Side-chain substitutions in a minibinder against a ThiN domain protein

The target was a thiamine-phosphate synthase ThiN domain-containing protein from Methanocorpusculaceae, and the sequence used may represent a single domain of it.

Target sequence: MSAAEQSQVLKALQQAHGKVMNLSRYLQPSGGVSLAYAIKNPRDIKDVAVIRGTGIGFGTDDPLVRVLLTVTRFDPDCRAVGTIRYTEEIAQVVRETIRDVAEYDPGKFPSGIISMDWGIASCCKDGVPLAIISTESKNTEPMIRFLGANPEKVANRMLIISERLTYTDI

The binder was a 69-residue minibinder with this starting sequence: SRRSAIARAIVRKLGGIFKTPREQEAAVDLFEDHIEETVPAEELEKMSDEELDKLVDEIAAEMKKFLAQ

Backbone model:
């Protein structure tokens, strides 16, 4: 949208990513934690910035951007998403710690369709949750995604999970 | 557009699974994306009314099973 809005999005995304440096290494996937943040009323990938590894910018064809564009259709105030490493132990900590977690099984979705989009949409029918867990299926890797109004809120939720895992001596 | 008409017909056949106007419009957008990715535009334009109705019915039936869980 505007250059000022784009600059604000990138700044907030970088600041939240800086907080992610404090996550337990057990939460960090091989490519690092990824975060995405959308401008107000996003319409397509050009309206969403993503940070992954050393790269940050708008207009990246990244699966996390697709998740966010789906979620914002259901709640326009949900403009940020982030993902951490999946293990069953991490997923269990998320379920026990985060009050509003939804889950879906990719294996129950129609074949030959955008199953991620419909999995995410099914989790949003009764309000957008704070986290979505997608389980492992034949052709999809499991994922843990956190949702929020801005990337700081998403990063803070990740930090809470990281503290729980550090305390439990993983 | 033809995709939009089909997507709205699908949402109507889902019988209120998407309860609010916002949820309904989100579902329409997702079905439009689905149709765009699975049916070439040229083939969609050539479909008869009966073929379109069958497409709507098939997608709605499949999604109703999935979304009702």
């Amino acid at each position: 949208m505007s250059a000022a809005e784009q600059s604000q999005v990138l700044k907030a995304l970088q600041q939240a990513h800086g907080k992610v440096m404090n996550l337990s290494r057990y939460l960090q996937p091989s490519g690092g934690v990824s975060l995405a943040y959308a401008i107000k009323n996003p319409r397509d990938i050009k309206d969403v910035a993503v940070i992954r590894g050393t790269g940050i910018g708008f207009g990246t064809d990244d699966p996390l951007v697709r998740v966010l564009l789906t979620v914002t259709r259901f709640d326009p105030d949900c403009r940020a998403v982030g993902t951490i490493r999946y293990t069953e132990e991490i997923a269990q900590v998320v379920r026990e710690t985060i009050r509003d977690v939804a889950e879906y099984d990719p294996g129950k979705f129609p074949s030959g369709i955008i199953s991620m989009d419909w999995g995410i949409a099914s989790c949003c029918k009764d309000g957008v949750p704070l986290a979505i867990i997608s389980t492992e299926s034949k052709n999809t890797e499991p994922m843990i995604r956190f949702l929020g109004a801005n990337p700081e809120k998403v990063a803070n939720r990740m930090l809470i999970i990281s503290e729980r895992l550090t305390y439990t001596d993983i | 557009s033809r995709r939009s008409a089909i997507a709205r017909a699908i949402v109507r056949k889902l019988g209120g699974i998407f309860k609010t106007p916002r949820e309904q419009e989100a579902a329409v957008d997702l079905f439009e994306d689905h149709i765009e990715e699975t049916v070439p535009a040229e083939e969609l334009e050539k479909m008869s009314d009966e073929e379109l109705d069958k497409l709507v019915d098939e997608i709605a039936a499949e999604m109703k099973k999935f979304l009702a869980q």

The site spanned two helical stretches of the target and their adjoining loops. One stretch carried R66, R73 and F74, and the other I114, D117, W118 and S122, with P76, F109, P110 and K125 in the loops. All structures were models, and computation rather than experiment decided whether a substitution strengthened binding, weakened it or left it alone. Each variant was made from, and compared with, the best design up to that point, called the baseline.

R22→F replaced an arginine in the binder's second helix that hydrogen-bonded to the backbone of target T72 and R73 and rested against P76. In this variant, predicted recognition of the target was poorer than in the baseline. No reliable binding arrangement emerged, so the new contacts were unknown. A phenyl ring cannot donate hydrogen bonds, which may explain the loss.

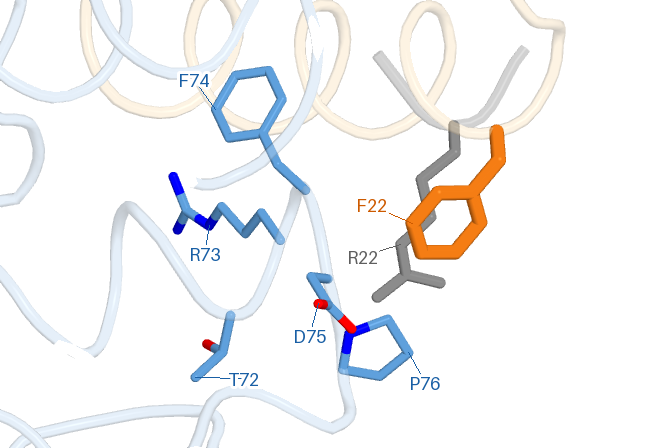
Binder R22→F near target T72, R73 and P76, with the old side chain in gray, the new one in orange and target residues in blue. Throughout, dashed lines are the polar contacts of just the one model drawn; the text follows the consensus of the predictions, so the two can differ.

R22→Y put a tyrosine in place of the same arginine, with its bonds to the backbone of target T72 and R73. The prediction was a probable impairment, and the binder's placement was again uncertain. Adding a hydroxyl did not rescue the ring, suggesting that arginine's flexible reach or positive charge suited the end of this target helix.

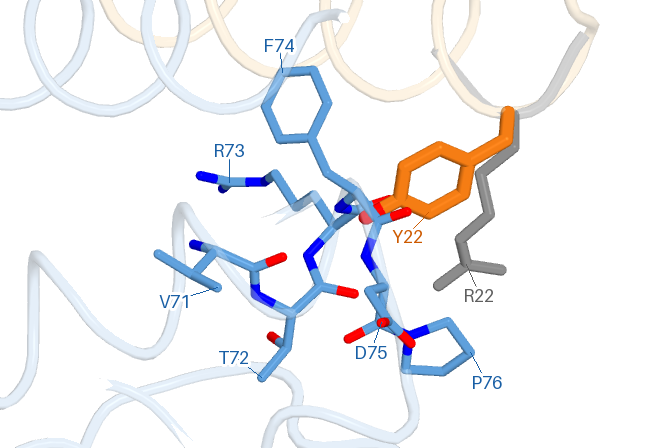
Binder R22→Y, laid onto the earlier design's pose, with target V71 through P76.

F66→W enlarged a ring in the binder's fourth helix that lay against target K108 and F109. The substitution seemed not to matter for computed binding, and the baseline was retained. The tryptophan touched target F109 and P110, while binder L67 lost its backbone hydrogen bond to target K125. The larger ring apparently fitted, but traded some contacts for others.

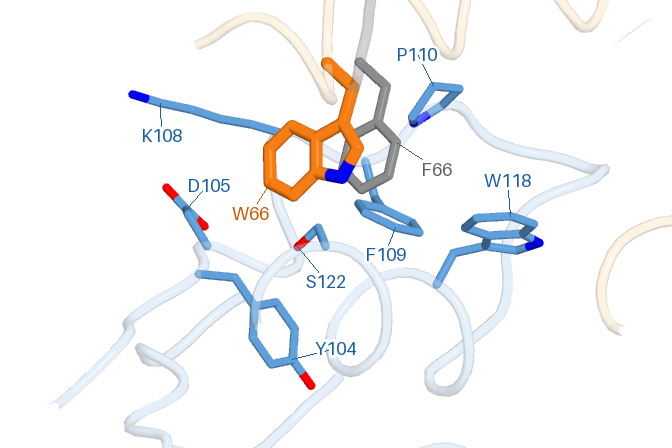
Binder F66→W with target K108, F109, P110 and W118.

H34→L changed a second-helix histidine that leaned on target I113. The variant was expected to recognize the target less well than the baseline. The model was too uncertain to assign contacts to leucine. Although the neighboring target residue was nonpolar, histidine's flat shape or polar nitrogens may have offered something a branched hydrocarbon could not.

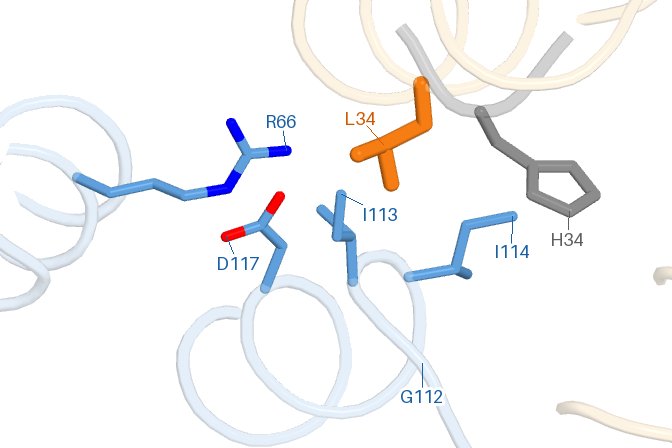
Binder H34→L with target R66, I113, I114 and D117.

F66→E exchanged the binder ring beside target K108 and F109 for an acidic side chain. Modelling indicated a probable impairment and gave no dependable picture of the complex. Glutamate could in principle pair with the lysine, but any such attraction apparently failed to make up for the missing aromatic surface.

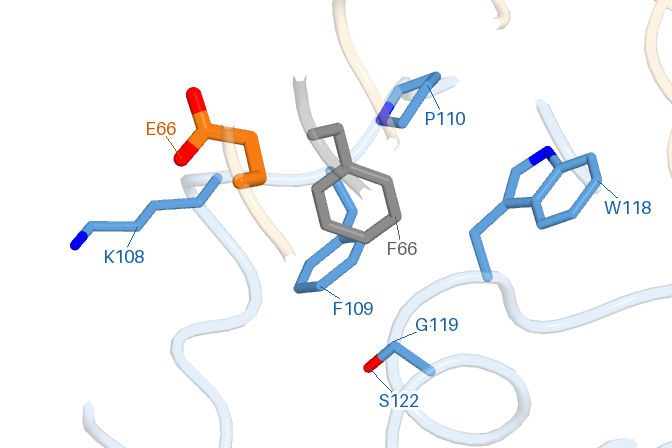
Binder F66→E with target K108, F109, P110 and W118.

L30→F altered a second-helix leucine nestled among target T70, F74, D117 and W118. It seemed to hurt predicted binding. The phenylalanine could not be located with confidence. Both side chains are hydrophobic, so the likely difficulty was fitting a wider, rigid ring into the space between the target helices.

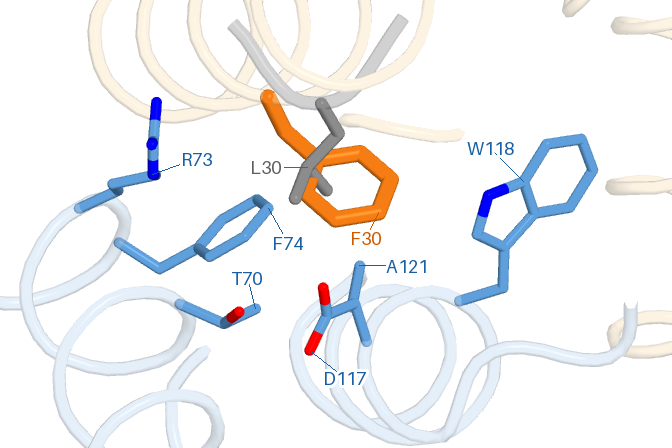
Binder L30→F with target T70, F74, D117 and W118.

F18→E replaced a binder loop residue that contacted target F74, W118 and K125. Computed recognition was poorer than in the baseline, with no well-defined bound position. The phenylalanine had probably covered the target's aromatic rings and the hydrocarbon part of the lysine, a setting in which a carboxylate would be costly to bury.

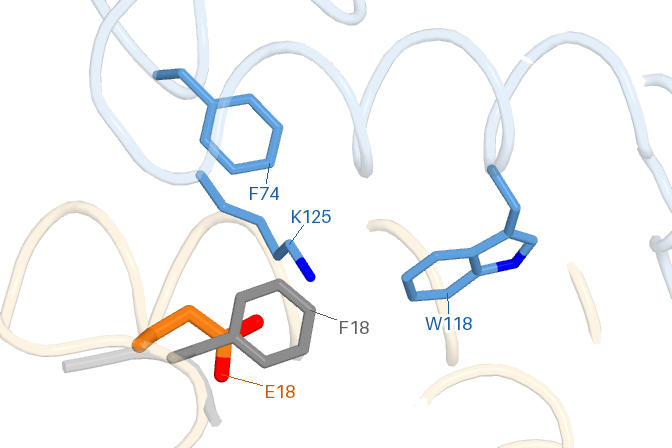
Binder F18→E, laid onto the earlier design's pose, with target F74, W118 and K125.

F31→M swapped a second-helix ring that touched target W118 for a flexible, sulfur-containing chain. The prediction was a large improvement, and this variant became the baseline. Methionine still touched W118. Elsewhere, binder Q69 gained contact with target K108, while binder D29 and E62 lost their contacts with target R73 and P110, respectively. These shifts did not obviously account for so large a gain. One possibility was that the slimmer side chain let the binder settle more comfortably around W118.

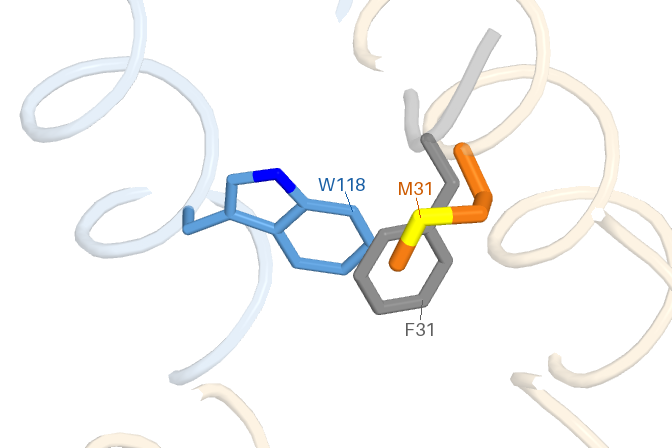
Binder F31→M beside target W118.

L30→F was then made with M31 in place, where the binder's leucine met target R73, D117 and W118. It seemed to hurt modelled binding severely, and no trustworthy complex resulted. Removing the neighboring ring at binder position 31 had apparently not made room for one at position 30.

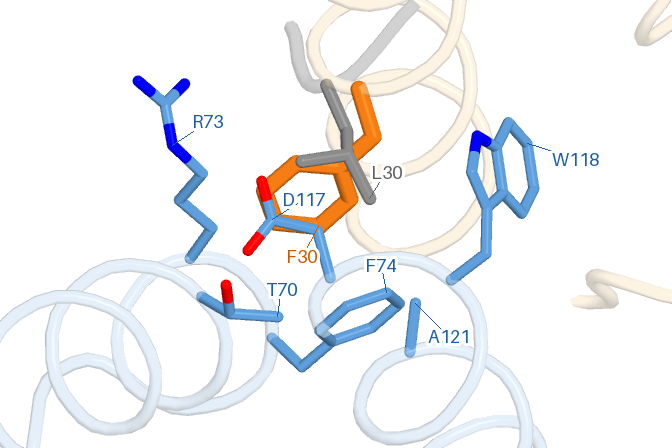
Binder L30→F with target R73, F74, D117 and W118.

M31→W placed a bulky indole where the binder's methionine lay against target W118. Predicted recognition was far poorer than in the baseline, and the new contacts could not be established. Methionine had now outranked both phenylalanine and tryptophan here, which suggested that the position needed a pliable side chain of modest bulk.

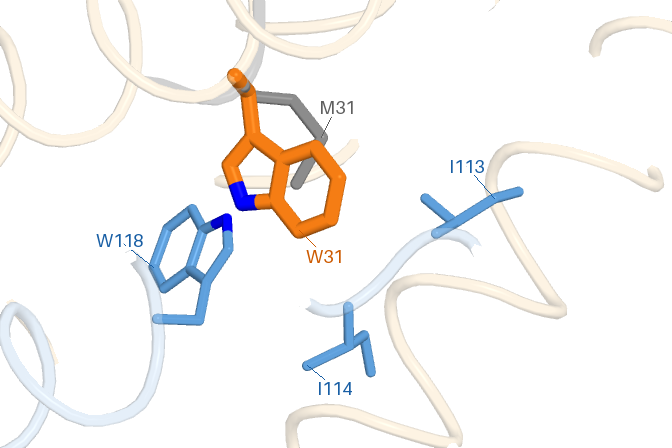
Binder M31→W with target I113, I114 and W118.

F66→W was repeated in the M31 baseline, where the binder's phenylalanine touched target K108, F109 and P110. The computed result was a probable improvement, and the baseline became F31→M + F66→W. Tryptophan lay against target F109 and P110 and reached W118 instead of K108, while binder H34 gained a hydrogen bond to target W118. Fuller enclosure of that target tryptophan plausibly supplied the benefit. The same substitution had been neutral alongside binder F31, so its value appeared to depend on position 31.

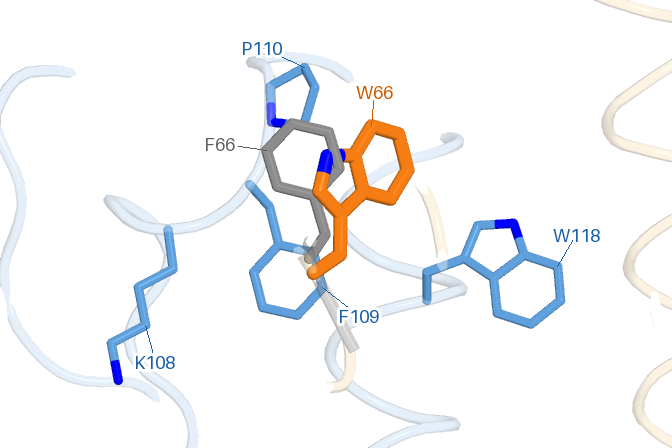
Binder F66→W with target K108, F109, P110 and W118.

F18→E was applied to this new baseline, in which the binder's loop phenylalanine still met target F74, W118 and K125. It seemed to do great harm to predicted binding, leaving the binder without a reliable placement. The gains elsewhere had apparently not made this hydrophobic contact dispensable.

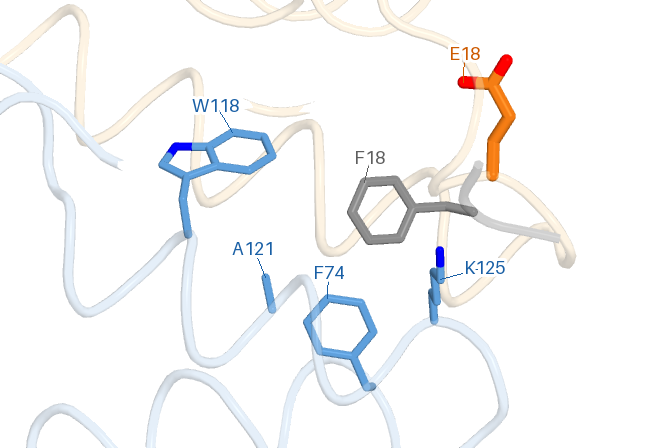
Binder F18→E with target F74, W118, A121 and K125.

M63→W enlarged a methionine in the binder's fourth helix that also rested on target W118. The variant was computed to recognize the target far less well than the baseline. Its bound geometry remained unresolved. As at binder position 31, crowding around target W118 was a reasonable explanation, although only this one replacement was tested at position 63.

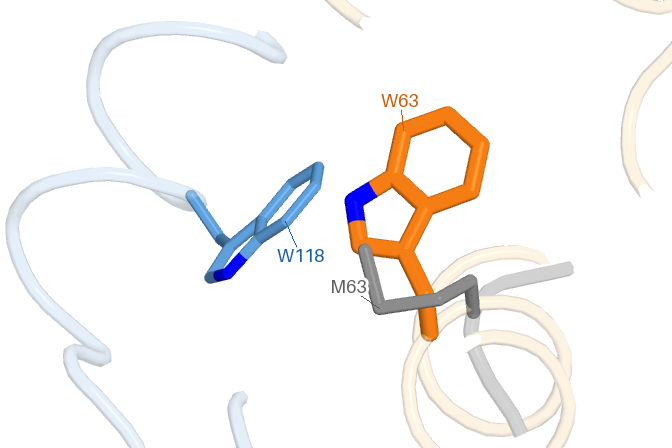
Binder M63→W beside target W118.

F18→I kept a hydrophobic residue at the binder position facing target F74, W118 and K125 but changed its shape. The prediction was a severe impairment, with no dependable contacts for isoleucine. Taken with the glutamate variants, this implied that being nonpolar was not enough. A shorter, branched side chain probably could not reproduce the reach and flat face of phenylalanine.

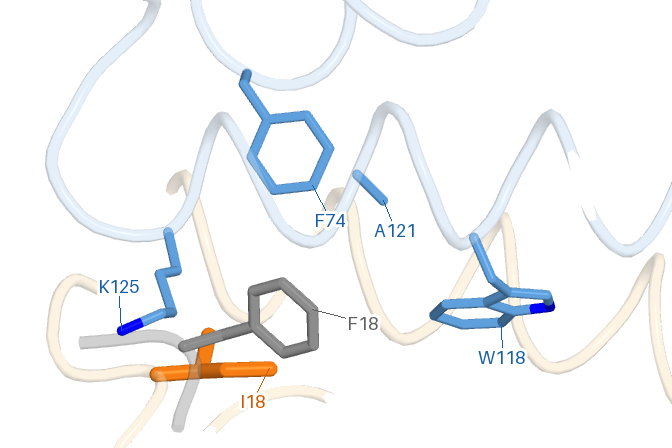
Binder F18→I with target F74, W118, A121 and K125.

L30→K introduced a positive charge where the binder's leucine now contacted target D117 and W118. It seemed to hurt computed binding badly, and the model did not settle on a convincing complex. A salt bridge to D117 was conceivable, but stripping water from a lysine in this partly nonpolar space may have cost more than the pairing could return.

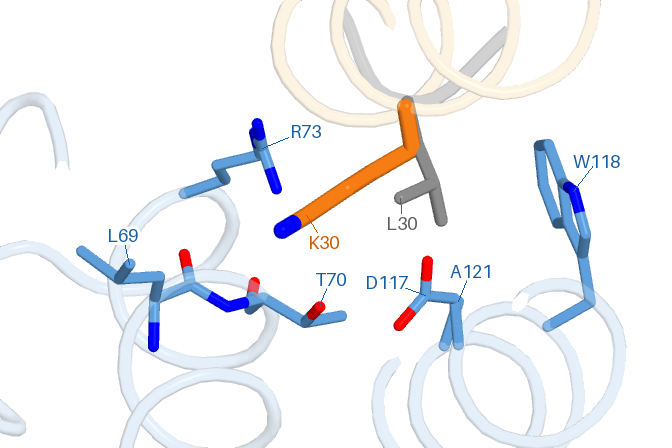
Binder L30→K, laid onto the earlier design's pose, with target T70, R73, D117 and W118.

L30→F was also tested with both M31 and W66 present, replacing the same binder leucine against target D117 and W118. Expected recognition was far poorer than in the baseline, and the ring's contacts were again uncertain. Phenylalanine had fared worse in all three backgrounds, pointing to a persistent limit on size or shape at this position.

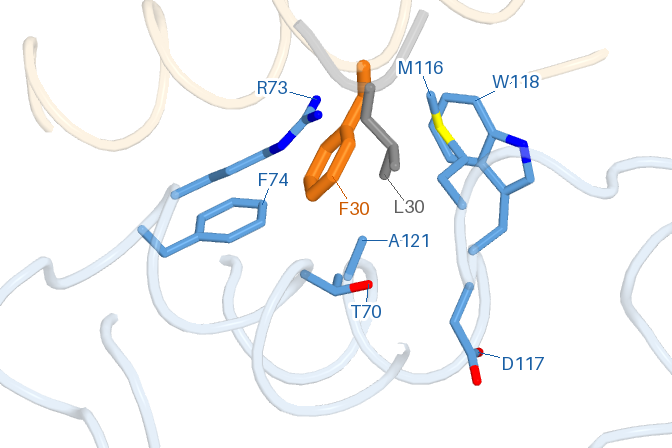
Binder L30→F with target T70, R73, F74, D117 and W118.

H34→Y replaced the binder histidine that now rested on target I114 and hydrogen-bonded to W118. Modelling pointed to a probable impairment. Tyrosine kept the I114 contact but not the hydrogen bond. Binder D33 and E37 lost their salt bridges to target R73 and R66, respectively, and binder W66 lost contact with target W118. In exchange, binder D29 formed a salt bridge with target R73, and binder L30 touched target F74. The longer ring may have nudged the whole interface out of register. Together with the leucine variant, this suggested a preference for histidine's compact, polar ring.

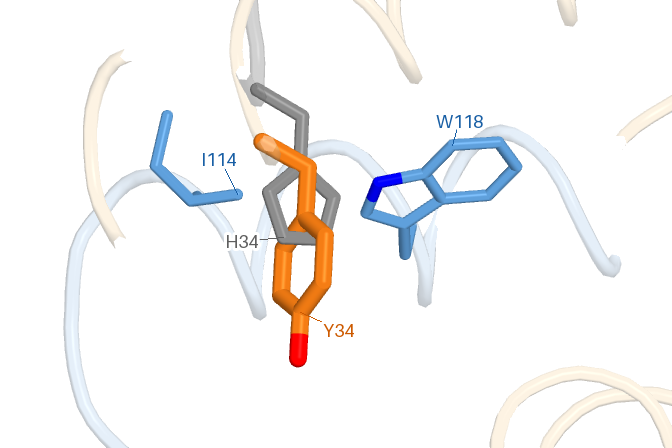
Binder H34→Y with target I114 and W118.

T20→G removed the side chain of a binder loop residue that had no consistent contact with the target. It seemed to help predicted binding and was carried forward. Glycine made no lasting contact either, but binder I17 and K19 now lay against target K125, and K19 formed a backbone-to-backbone hydrogen bond with it. Binder R22 lost its hydrogen bond to the backbone of target R73. Glycine allows backbone angles that threonine disfavors, so it may have let the loop turn closer to the target.

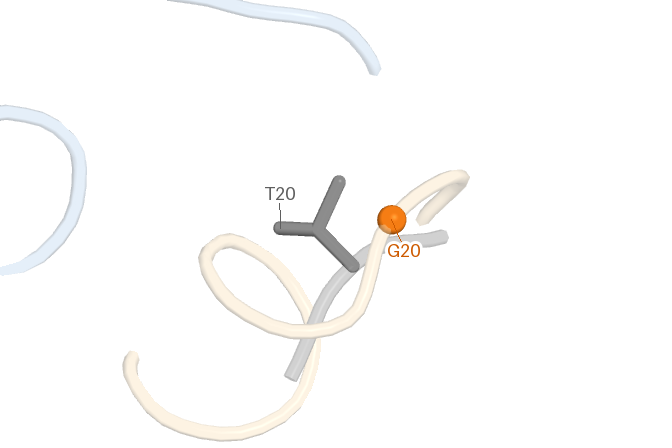
Binder T20→G, with no target residue close enough to be drawn.

The best design overall was T20→G + F31→M + F66→W. Its predicted binding was far better than that of the starting design, and its interface was modelled with confidence.

Final sequence: SRRSAIARAIVRKLGGIFKGPREQEAAVDLMEDHIEETVPAEELEKMSDEELDKLVDEIAAEMKKWLAQ

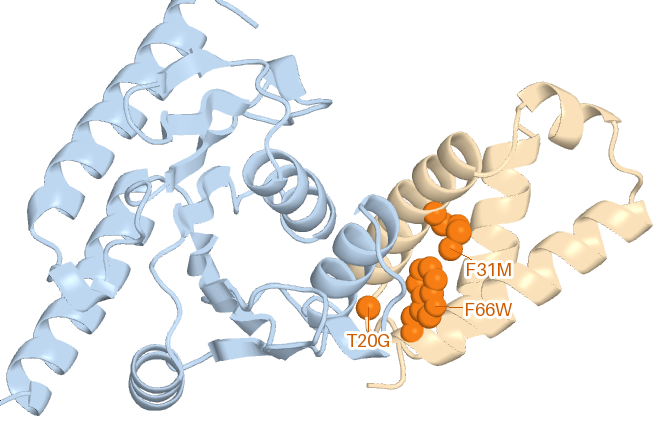
The whole final complex, with the target in pale blue, the binder in pale orange and the side chains that differ from the start as orange spheres.

The predictions favored a binder that surrounded target W118 with closely fitted, mostly nonpolar side chains. On the binder, that meant phenylalanine at 18, also touching target F74 and K125, leucine at 30, and flexible methionines at 31 and 63. Histidine at 34 supplied a hydrogen bond to target W118. Tryptophan at 66 spanned target F109, P110 and W118, and was favored only once binder M31 was present.

Around this center, the favored design kept acidic residues at binder positions 33 and 37 to pair with target R73 and R66, and arginine at 22 against target F74 and P76. Glycine at 20 was preferred to threonine, probably for the loop shape it allowed, and target K125 was held by backbone hydrogen bonds involving binder K19 and L67. The predictions argued against aromatic rings at binder positions 22, 30, 31 and 63, against leucine or tyrosine at 34, and against isoleucine at 18. They also disfavored glutamate at 18 or 66 and lysine at 30, even though an oppositely charged target residue lay nearby in each case.